# Substitutions at an antibody interface with a zinc ribbon protein

The antibody Fv studied here covered a surface made mostly of strands, where hydrophobic and aromatic side chains lie among charged ones. Its target was a zinc ribbon domain-containing protein from Bacteroidota, possibly a single domain of it.

Target sequence: MAEIPENNCPKCNKPTLSPYAKQCRYCGYSWHHLCVAQFKLNHVLQITVRKFFLIGQIIEGEIKEGQRIDLRMLGLNKKPKIEAIEFALYRQDKKAWEEIALGTDILTEDEKQYLKKIDLPKIIEIIS

Starting Fv: VH: EVQLVESGGGLVQPGGSLRLSCAASGFTFSSYGMHWVRQATGKGLEWVSGINVLGQTEYPDSVKGRFTISRENAKNSLYLQMNSLRAGDTAVYYCARDHQEFSAYNGGMDVWGQGTTVTVSS VL: DIQMTQSPSTLSASVGDRVTITCRASQSVNNYFAWYQQKPGKAPKLLIYKASNLYSGVPSRFSGSGSGTEFTLTISSLQPDDFATYYCKQYYYDDTFGQGTKVEIK

Folding the sequences together gives this model.
Amino acid sequence: MAEIPENNCPKCNKPTLSPYAKQCRYCGYSWHHLCVAQFKLNHVLQITVRKFFLIGQIIEGEIKEGQRIDLRMLGLNKKPKIEAIEFALYRQDKKAWEEIALGTDILTEDEKQYLKKIDLPKIIEIIS
Amino acid sequence: EVQLVESGGGLVQPGGSLRLSCAASGFTFSSYGMHWVRQATGKGLEWVSGINVLGQTEYPDSVKGRFTISRENAKNSLYLQMNSLRAGDTAVYYCARDHQEFSAYNGGMDVWGQGTTVTVSS
Amino acid sequence: DIQMTQSPSTLSASVGDRVTITCRASQSVNNYFAWYQQKPGKAPKLLIYKASNLYSGVPSRFSGSGSGTEFTLTISSLQPDDFATYYCKQYYYDDTFGQGTKVEIK
Repeated sequence: MAEIPENNCPKCNKPTLSPYAKQCRYCGYSWHHLCVAQFKLNHVLQITVRKFFLIGQIIEGEIKEGQRIDLRMLGLNKKPKIEAIEFALYRQDKKAWEEIALGTDILTEDEKQYLKKIDLPKIIEIIS
Repeated sequence: EVQLVESGGGLVQPGGSLRLSCAASGFTFSSYGMHWVRQATGKGLEWVSGINVLGQTEYPDSVKGRFTISRENAKNSLYLQMNSLRAGDTAVYYCARDHQEFSAYNGGMDVWGQGTTVTVSS
Repeated sequence: DIQMTQSPSTLSASVGDRVTITCRASQSVNNYFAWYQQKPGKAPKLLIYKASNLYSGVPSRFSGSGSGTEFTLTISSLQPDDFATYYCKQYYYDDTFGQGTKVEIK
């Protein structure tokens, strides 16, 4: 069900060799700087009457509302905007910790179901 | 209208087993965690078990190994299998819905059923 | 295991009184804390969640405060409908209730 996501050079719009490329083989432009954070995605959850949340931990960088979640590395050609940032409580065996929940609005029901079925955790990028 | 209705309570001898059911309506059952909470006559509330939207289960030490919580999302139903029952398990048993507005995994218990009575008598 | 201790165990009050109930947790529970009201023969009702958030439909005379290990429920002007037993609950580590505070008519 995963499609190979489009990943073109943001400067010259020519295609890259993979969805993970951060440098254009044609013009040499590098876009590592567009990544503002790395996020370990642990779970996804639809909160009734609210948003679809991508839940996990910040590994590196800082996250703010209005930034975008790059789902291309998960097989979805979408970059949903972070509409809400909340804390989610997780607990198991009398231990507790907080995870970060990134709320999104634009995913279709099929895309949400796809994300519920993928093998997690995965590291994804947050971009400006 | 959001509603929870417990059933399956009754009289049972010590060492016996009983299975409680909770029928849910008026909300998307599979999107909520669920709990069982009991209350002995004239006593306080005691959390007995929980199951979250990921299917993970939790138990306090007082019932761990004897009680099993489960759910059938297709039937909007929550269950509590109670084995090796003791006199101290005598109580009204409530099912309760986890309030997701303030937690992705857990929250306050915002909707409760009317309870079903379990009596363990020698 | 976390312990939740409410005080007082019983409280006598008159309509119009300001009522304060305190609950202590034996370990920090951050603000994952709730208050419930229960009347005889009825299921509990949620009043306050996340320490200070008023649950939908609960009268504004109810308020909650605190964090970490010490929490309070306040009823600013007690009404006839408010004579009940009140339970605190932490939900950080598991779900542990306090022993209850009965609010009775004076």

All structures, and all verdicts on whether binding rose, fell or held, came from computation rather than experiment. Numbering is sequential along each chain. Antibody residues are marked HC (heavy chain) or LC (light chain), and unmarked residues belong to the target.

At the outset, HC Tyr105 in CDR-H3 lay against His43, Ile55, Ala88, Leu89 and Tyr90. HC Glu58 and LC Asp95 formed salt bridges with Arg91, while LC Tyr32 and LC Tyr92 contacted Leu89. This design served as the first lead, and each variant was built on and compared with the current lead.

## HC glutamine 100 to tyrosine, HC asparagine 106 to isoleucine, LC tyrosine 32 to leucine

This variant was a poorer predicted binder. In a shifted pose, HC position 100 traded Ile47 for Leu89, and HC Ile106 lost the asparagine's contact with Arg91. LC Leu32 in CDR-L1 still reached Leu89 but had no hydroxyl to bond with Glu98. These lost polar contacts may have outweighed the new packing.

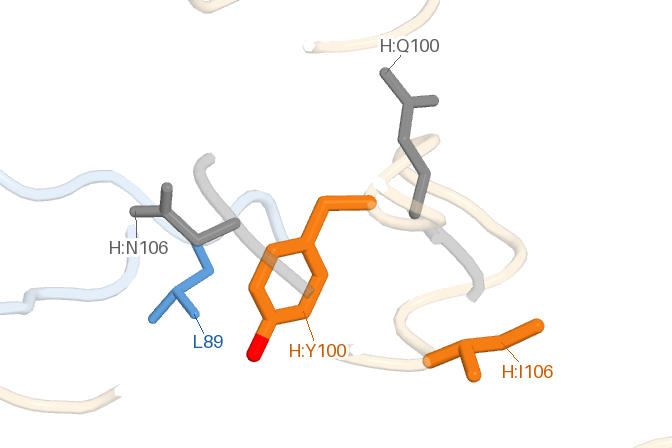
HC Tyr100 and HC Ile106 near Leu89, with the old binder overlaid on the new pose (old side chains gray, new orange, target blue). These views use one predicted model apiece and draw its polar contacts as dashes; the text follows the consensus of the predictions, so the two can differ.

## HC glutamate 58 to arginine, HC glutamine 100 to methionine, HC tyrosine 105 to phenylalanine

Together these were predicted to destabilize the complex severely. No reliable pose emerged, so only the old contacts offered clues. HC Glu58 in CDR-H2 had paired with Arg91, which an arginine would probably repel. The other substitutions altered the Ile47 contact and removed a hydroxyl from a residue bonded to His43 and Glu99.

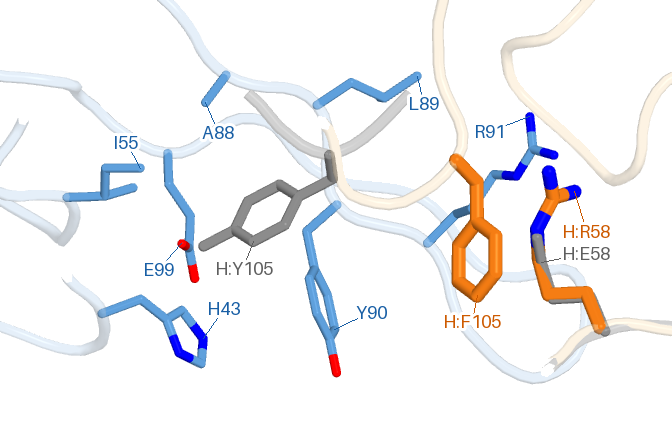
HC Phe105 and HC Arg58, overlaid on the earlier pose, with His43, Tyr90, Arg91 and Glu99.

## HC glutamine 100 to phenylalanine, HC tyrosine 105 to isoleucine, LC tyrosine 91 to glutamate

The combination was expected to reduce affinity. The pose moved, HC Phe100 found no lasting partner, and HC Ile105 retained only Leu89 from the tyrosine's broad footprint. LC Glu91 preserved the backbone hydrogen bond to Arg91, showing that this bond did not require a tyrosine.

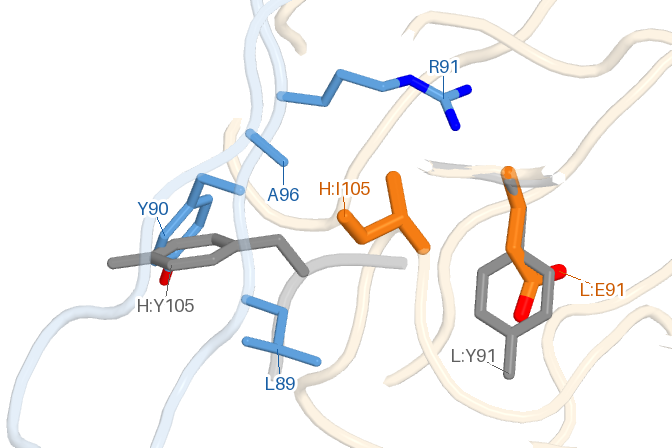
HC Ile105 and LC Glu91 with Leu89, Tyr90, Arg91 and Ala96, the old binder overlaid on the new pose.

## HC tyrosine 105 to phenylalanine, LC asparagine 30 to glutamine, LC aspartate 94 to leucine

A much poorer predicted binder resulted, and it could not be placed with confidence. LC Asn30 had only grazed Glu98, whereas LC Asp94 in CDR-L3 had shared a backbone hydrogen bond with Arg91. Losing an acid beside that arginine may have hurt, though HC position 105 also lost its hydroxyl.

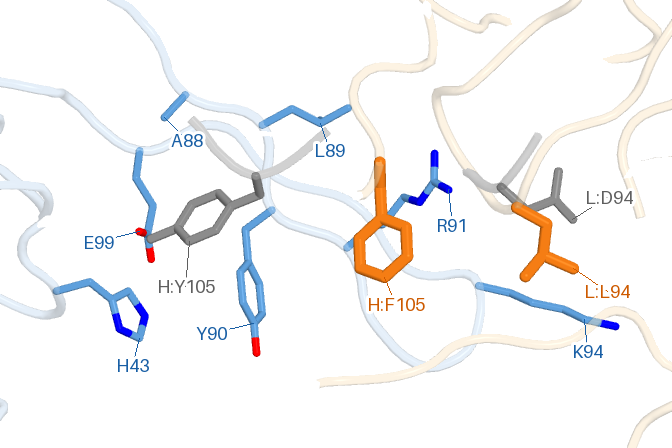
HC Phe105 and LC Leu94, overlaid on the earlier pose, with His43, Tyr90, Arg91 and Lys94.

## HC serine 103 to leucine, LC tyrosine 32 to lysine, LC aspartate 94 to methionine

These substitutions were predicted to destabilize the complex. HC Leu103 packed against Ala88, where the serine had merely brushed Ile47 and Leu89. LC Lys32 kept Leu89 and turned the Glu98 hydrogen bond into a salt bridge. However, LC Met94 lost the bond to Arg91, and the shifted pose broke bonds to Tyr90 and His43, apparently outweighing the gains.

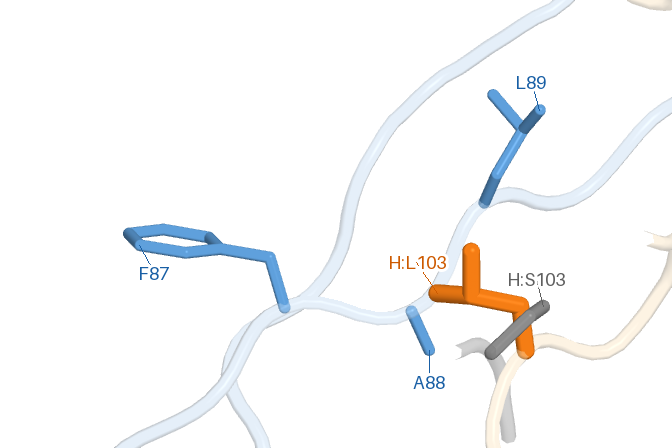
HC serine 103 to leucine, beside Phe87, Ala88 and Leu89.

## HC serine 31 to glutamate, HC leucine 54 to methionine, LC tyrosine 93 to tryptophan

This variant was a better predicted binder and became the current lead. HC Ser31 in CDR-H1 had made no lasting contact, but the longer glutamate packed against Ile47 and Thr48 and hydrogen-bonded to the threonine's side chain and backbone. Flexible HC Met54 kept His43 and added Tyr90, while LC Trp93 remained peripheral. The new contacts plausibly compensated for HC Tyr105 losing its bonds to His43 and Glu99.

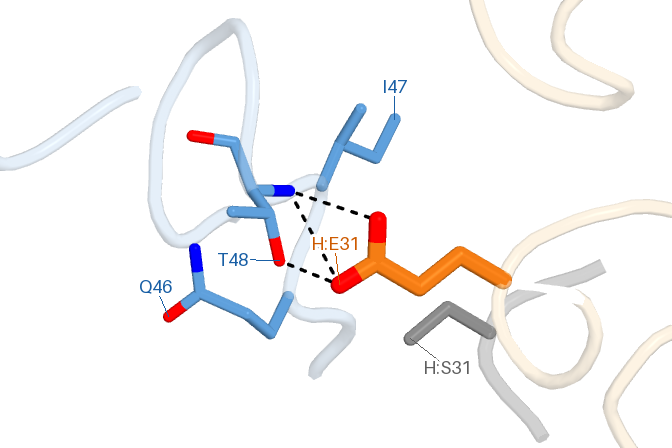
HC serine 31 to glutamate, beside Gln46, Ile47 and Thr48.

## HC glutamate 101 to tyrosine, LC tyrosine 32 to serine, LC tyrosine 92 to phenylalanine

Affinity was expected to fall with this set. The pose shifted, and HC position 101, previously unengaged, met Leu45 and Tyr90. LC Phe92 held Leu89 and Ala96 as the tyrosine had. The likeliest cost was small LC Ser32, which lost Glu98 and scarcely reached Leu89.

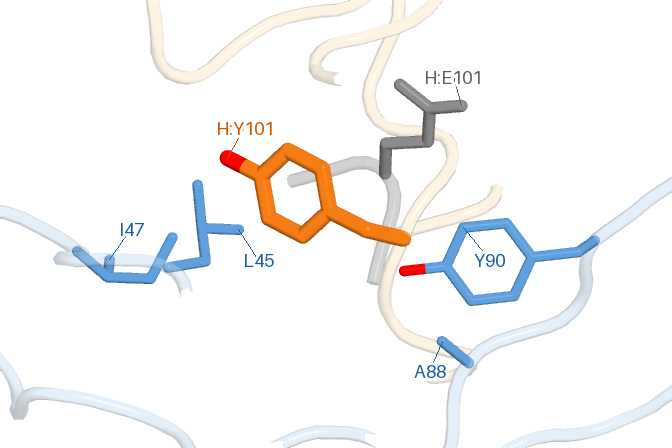
HC glutamate 101 to tyrosine, with Leu45, Ile47, Ala88 and Tyr90.

## HC glutamate 31 to lysine, HC phenylalanine 102 to tryptophan, LC aspartate 94 to alanine

The variant was predicted to destabilize the complex greatly and yielded no trustworthy pose. Lysine cannot accept hydrogen bonds as HC Glu31 presumably did from Thr48, and LC Ala94 removed an acid near Arg91. HC Phe102 had only skimmed Phe87 and Ala88, so the effect of enlarging it was unclear.

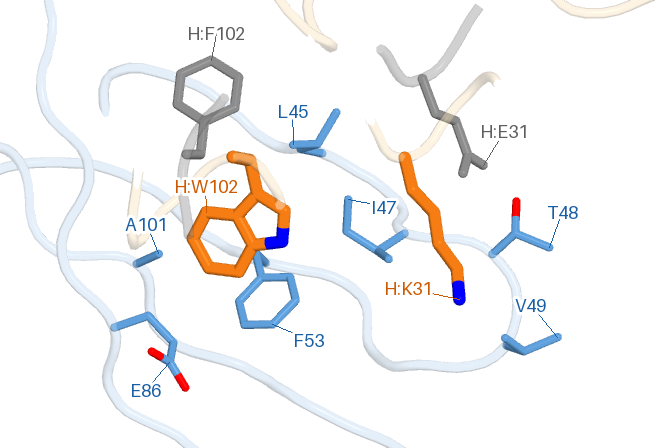
HC Trp102 and HC Lys31, with Leu45, Ile47, Thr48, Phe53 and Glu86.

## HC glutamate 31 to phenylalanine, LC tyrosine 32 to phenylalanine, LC tyrosine 92 to phenylalanine

The three phenylalanines were expected to reduce affinity sharply. Packing persisted: HC Phe31 covered Gln46, Ile47 and Thr48, LC Phe32 met Phe87 and Leu89, and LC Phe92 kept Leu89 and Ala96. The hydrogen bonds to Thr48 and Glu98 disappeared, suggesting that hydrophobic contact could not replace them.

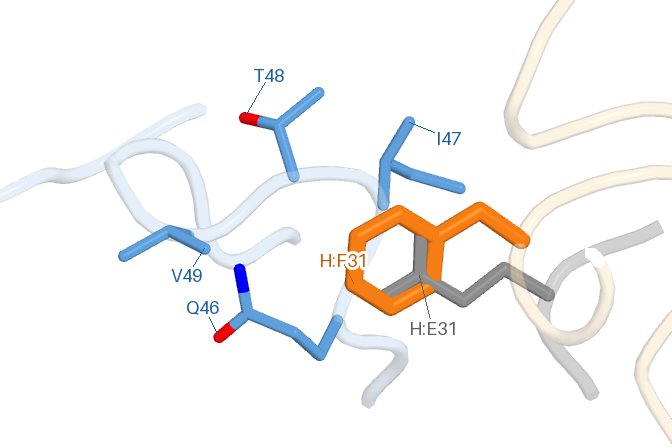
HC glutamate 31 to phenylalanine, with Gln46, Ile47, Thr48 and Val49.

## HC serine 103 to asparagine, LC tyrosine 92 to arginine, LC aspartate 95 to glutamate

This was a poorer predicted binder than the current lead. HC position 103 stayed marginal, and LC Glu95 maintained the salt bridge with Arg91. LC Arg92 gave up the ring's packing against Leu89 and Ala96 and brought positive charge near Arg91, probably a poor exchange.

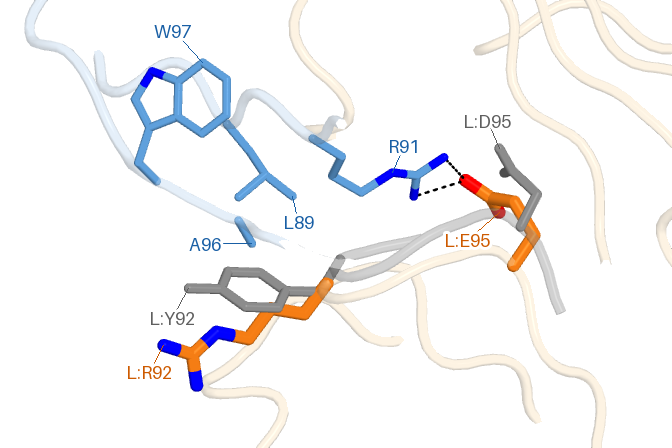
LC Arg92 and LC Glu95, with Leu89, Arg91, Ala96 and Trp97.

## HC glutamate 31 to serine, HC alanine 104 to glutamate, LC tyrosine 32 to leucine

These changes were predicted to destabilize the complex strongly, leaving the pose uncertain. They removed the side chains that had bonded to Thr48 and Glu98, a plausible cause. They also put a charge in CDR-H3 where HC Ala104 had lightly touched hydrophobic Phe87.

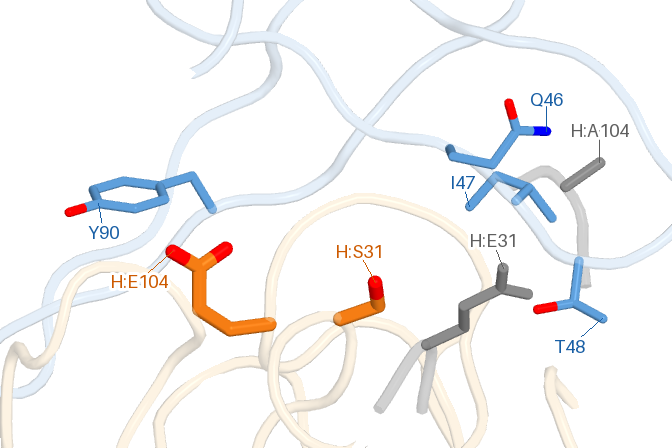
HC Ser31 and HC Glu104, with Gln46, Ile47, Thr48 and Tyr90.

## HC glutamate 31 to tryptophan, HC glutamate 58 to phenylalanine, HC alanine 104 to tryptophan

The aromatic trio gave a far poorer predicted binder, without a dependable pose. Rings replaced the carboxylates that had engaged Thr48 and Arg91, and HC Trp104 demanded much more room than alanine. Lost polar pairing, crowding or both could have been responsible.

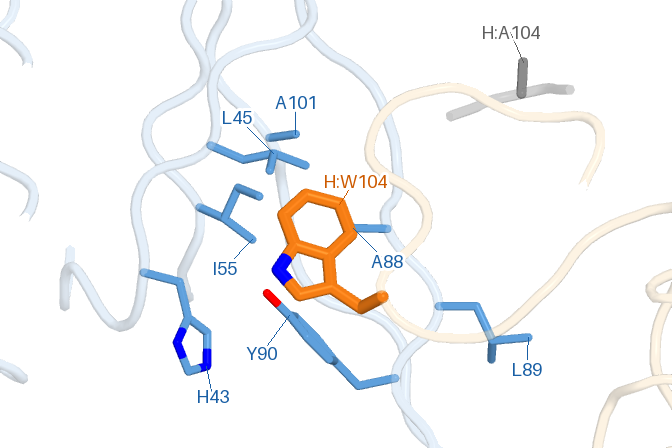
HC alanine 104 to tryptophan, overlaid on the earlier pose, with His43, Leu45, Ile55, Ala88 and Tyr90.

## HC valine 53 to tyrosine, HC phenylalanine 102 to glutamine, HC tyrosine 105 to phenylalanine

This combination was expected to enhance affinity and became the current lead. HC Val53 in CDR-H2 had by now only grazed Leu45, whereas the tyrosine packed against it and hydrogen-bonded to Tyr90, the likeliest source of the gain. HC Gln102 was marginal, lightly touching Arg50. HC Tyr105 had already disengaged in the preceding lead, which may explain why phenylalanine, also without lasting contacts, was tolerated here.

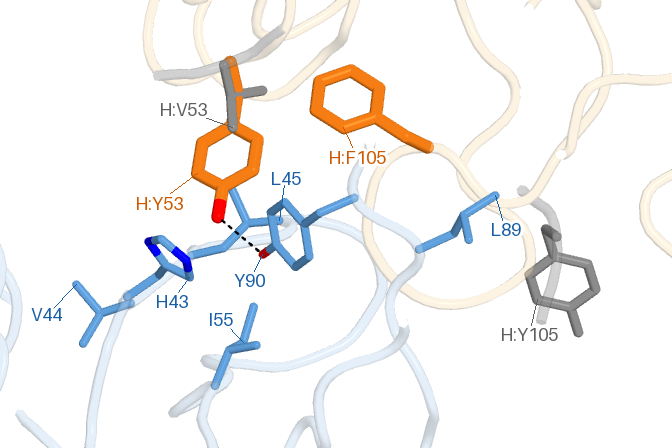
HC Phe105 and HC Tyr53 with His43, Leu45, Ile55 and Tyr90, the old binder overlaid on the new pose.

## HC glutamate 31 to serine, HC tyrosine 53 to valine, LC tyrosine 32 to leucine

A large reduction in affinity was expected for this variant. HC Ser31 hardly reached Thr48, and although HC Val53 and LC Leu32 still contacted Leu45 and Leu89, the hydrogen bonds to Thr48, Tyr90 and Glu98 were all gone. Their combined loss probably drove the decline.

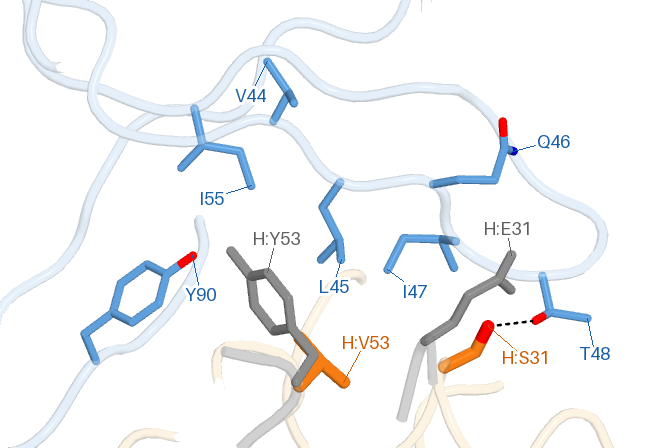
HC Ser31 and HC Val53, with Leu45, Ile47, Thr48 and Tyr90.

## The resulting design

The best design was the lead carrying HC Glu31, HC Tyr53, HC Met54, HC Gln102, HC Phe105 and LC Trp93. It was a far better predicted binder than the starting Fv, although its interface was modelled with only moderate confidence.

Final Fv: VH: EVQLVESGGGLVQPGGSLRLSCAASGFTFSEYGMHWVRQATGKGLEWVSGINYMGQTEYPDSVKGRFTISRENAKNSLYLQMNSLRAGDTAVYYCARDHQEQSAFNGGMDVWGQGTTVTVSS VL: DIQMTQSPSTLSASVGDRVTITCRASQSVNNYFAWYQQKPGKAPKLLIYKASNLYSGVPSRFSGSGSGTEFTLTISSLQPDDFATYYCKQYYWDDTFGQGTKVEIK

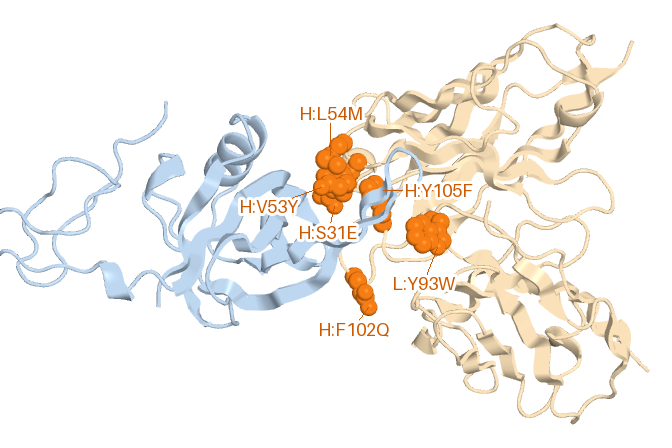
The final complex, target pale blue and antibody pale orange, with substituted side chains as orange spheres.

## What the predictions favored

Substitutions always came in groups, so individual contributions remained inferences. The predictions favored side chains that both packed and hydrogen-bonded: glutamate at HC 31 for Ile47 and Thr48, tyrosine at HC 53 for Leu45 and Tyr90, and tyrosine at LC 32 for Leu89 and Glu98. Methionine at HC 54 suited His43 and Tyr90, and an aromatic ring at LC 92 suited Leu89 and Ala96.

Acids were preferred at HC 58, LC 94 and LC 95 around Arg91, while framework HC Asp61 paired with Lys94. CDR-H3 contacts varied with the pose, ending with backbone hydrogen bonds linking HC Ser103 to Glu86 and HC Asn106 to Leu89. The predictions argued against placing positive charge near Arg91, shrinking LC Tyr32, or trading the partners of Thr48, Arg91 and Glu98 for purely hydrophobic side chains.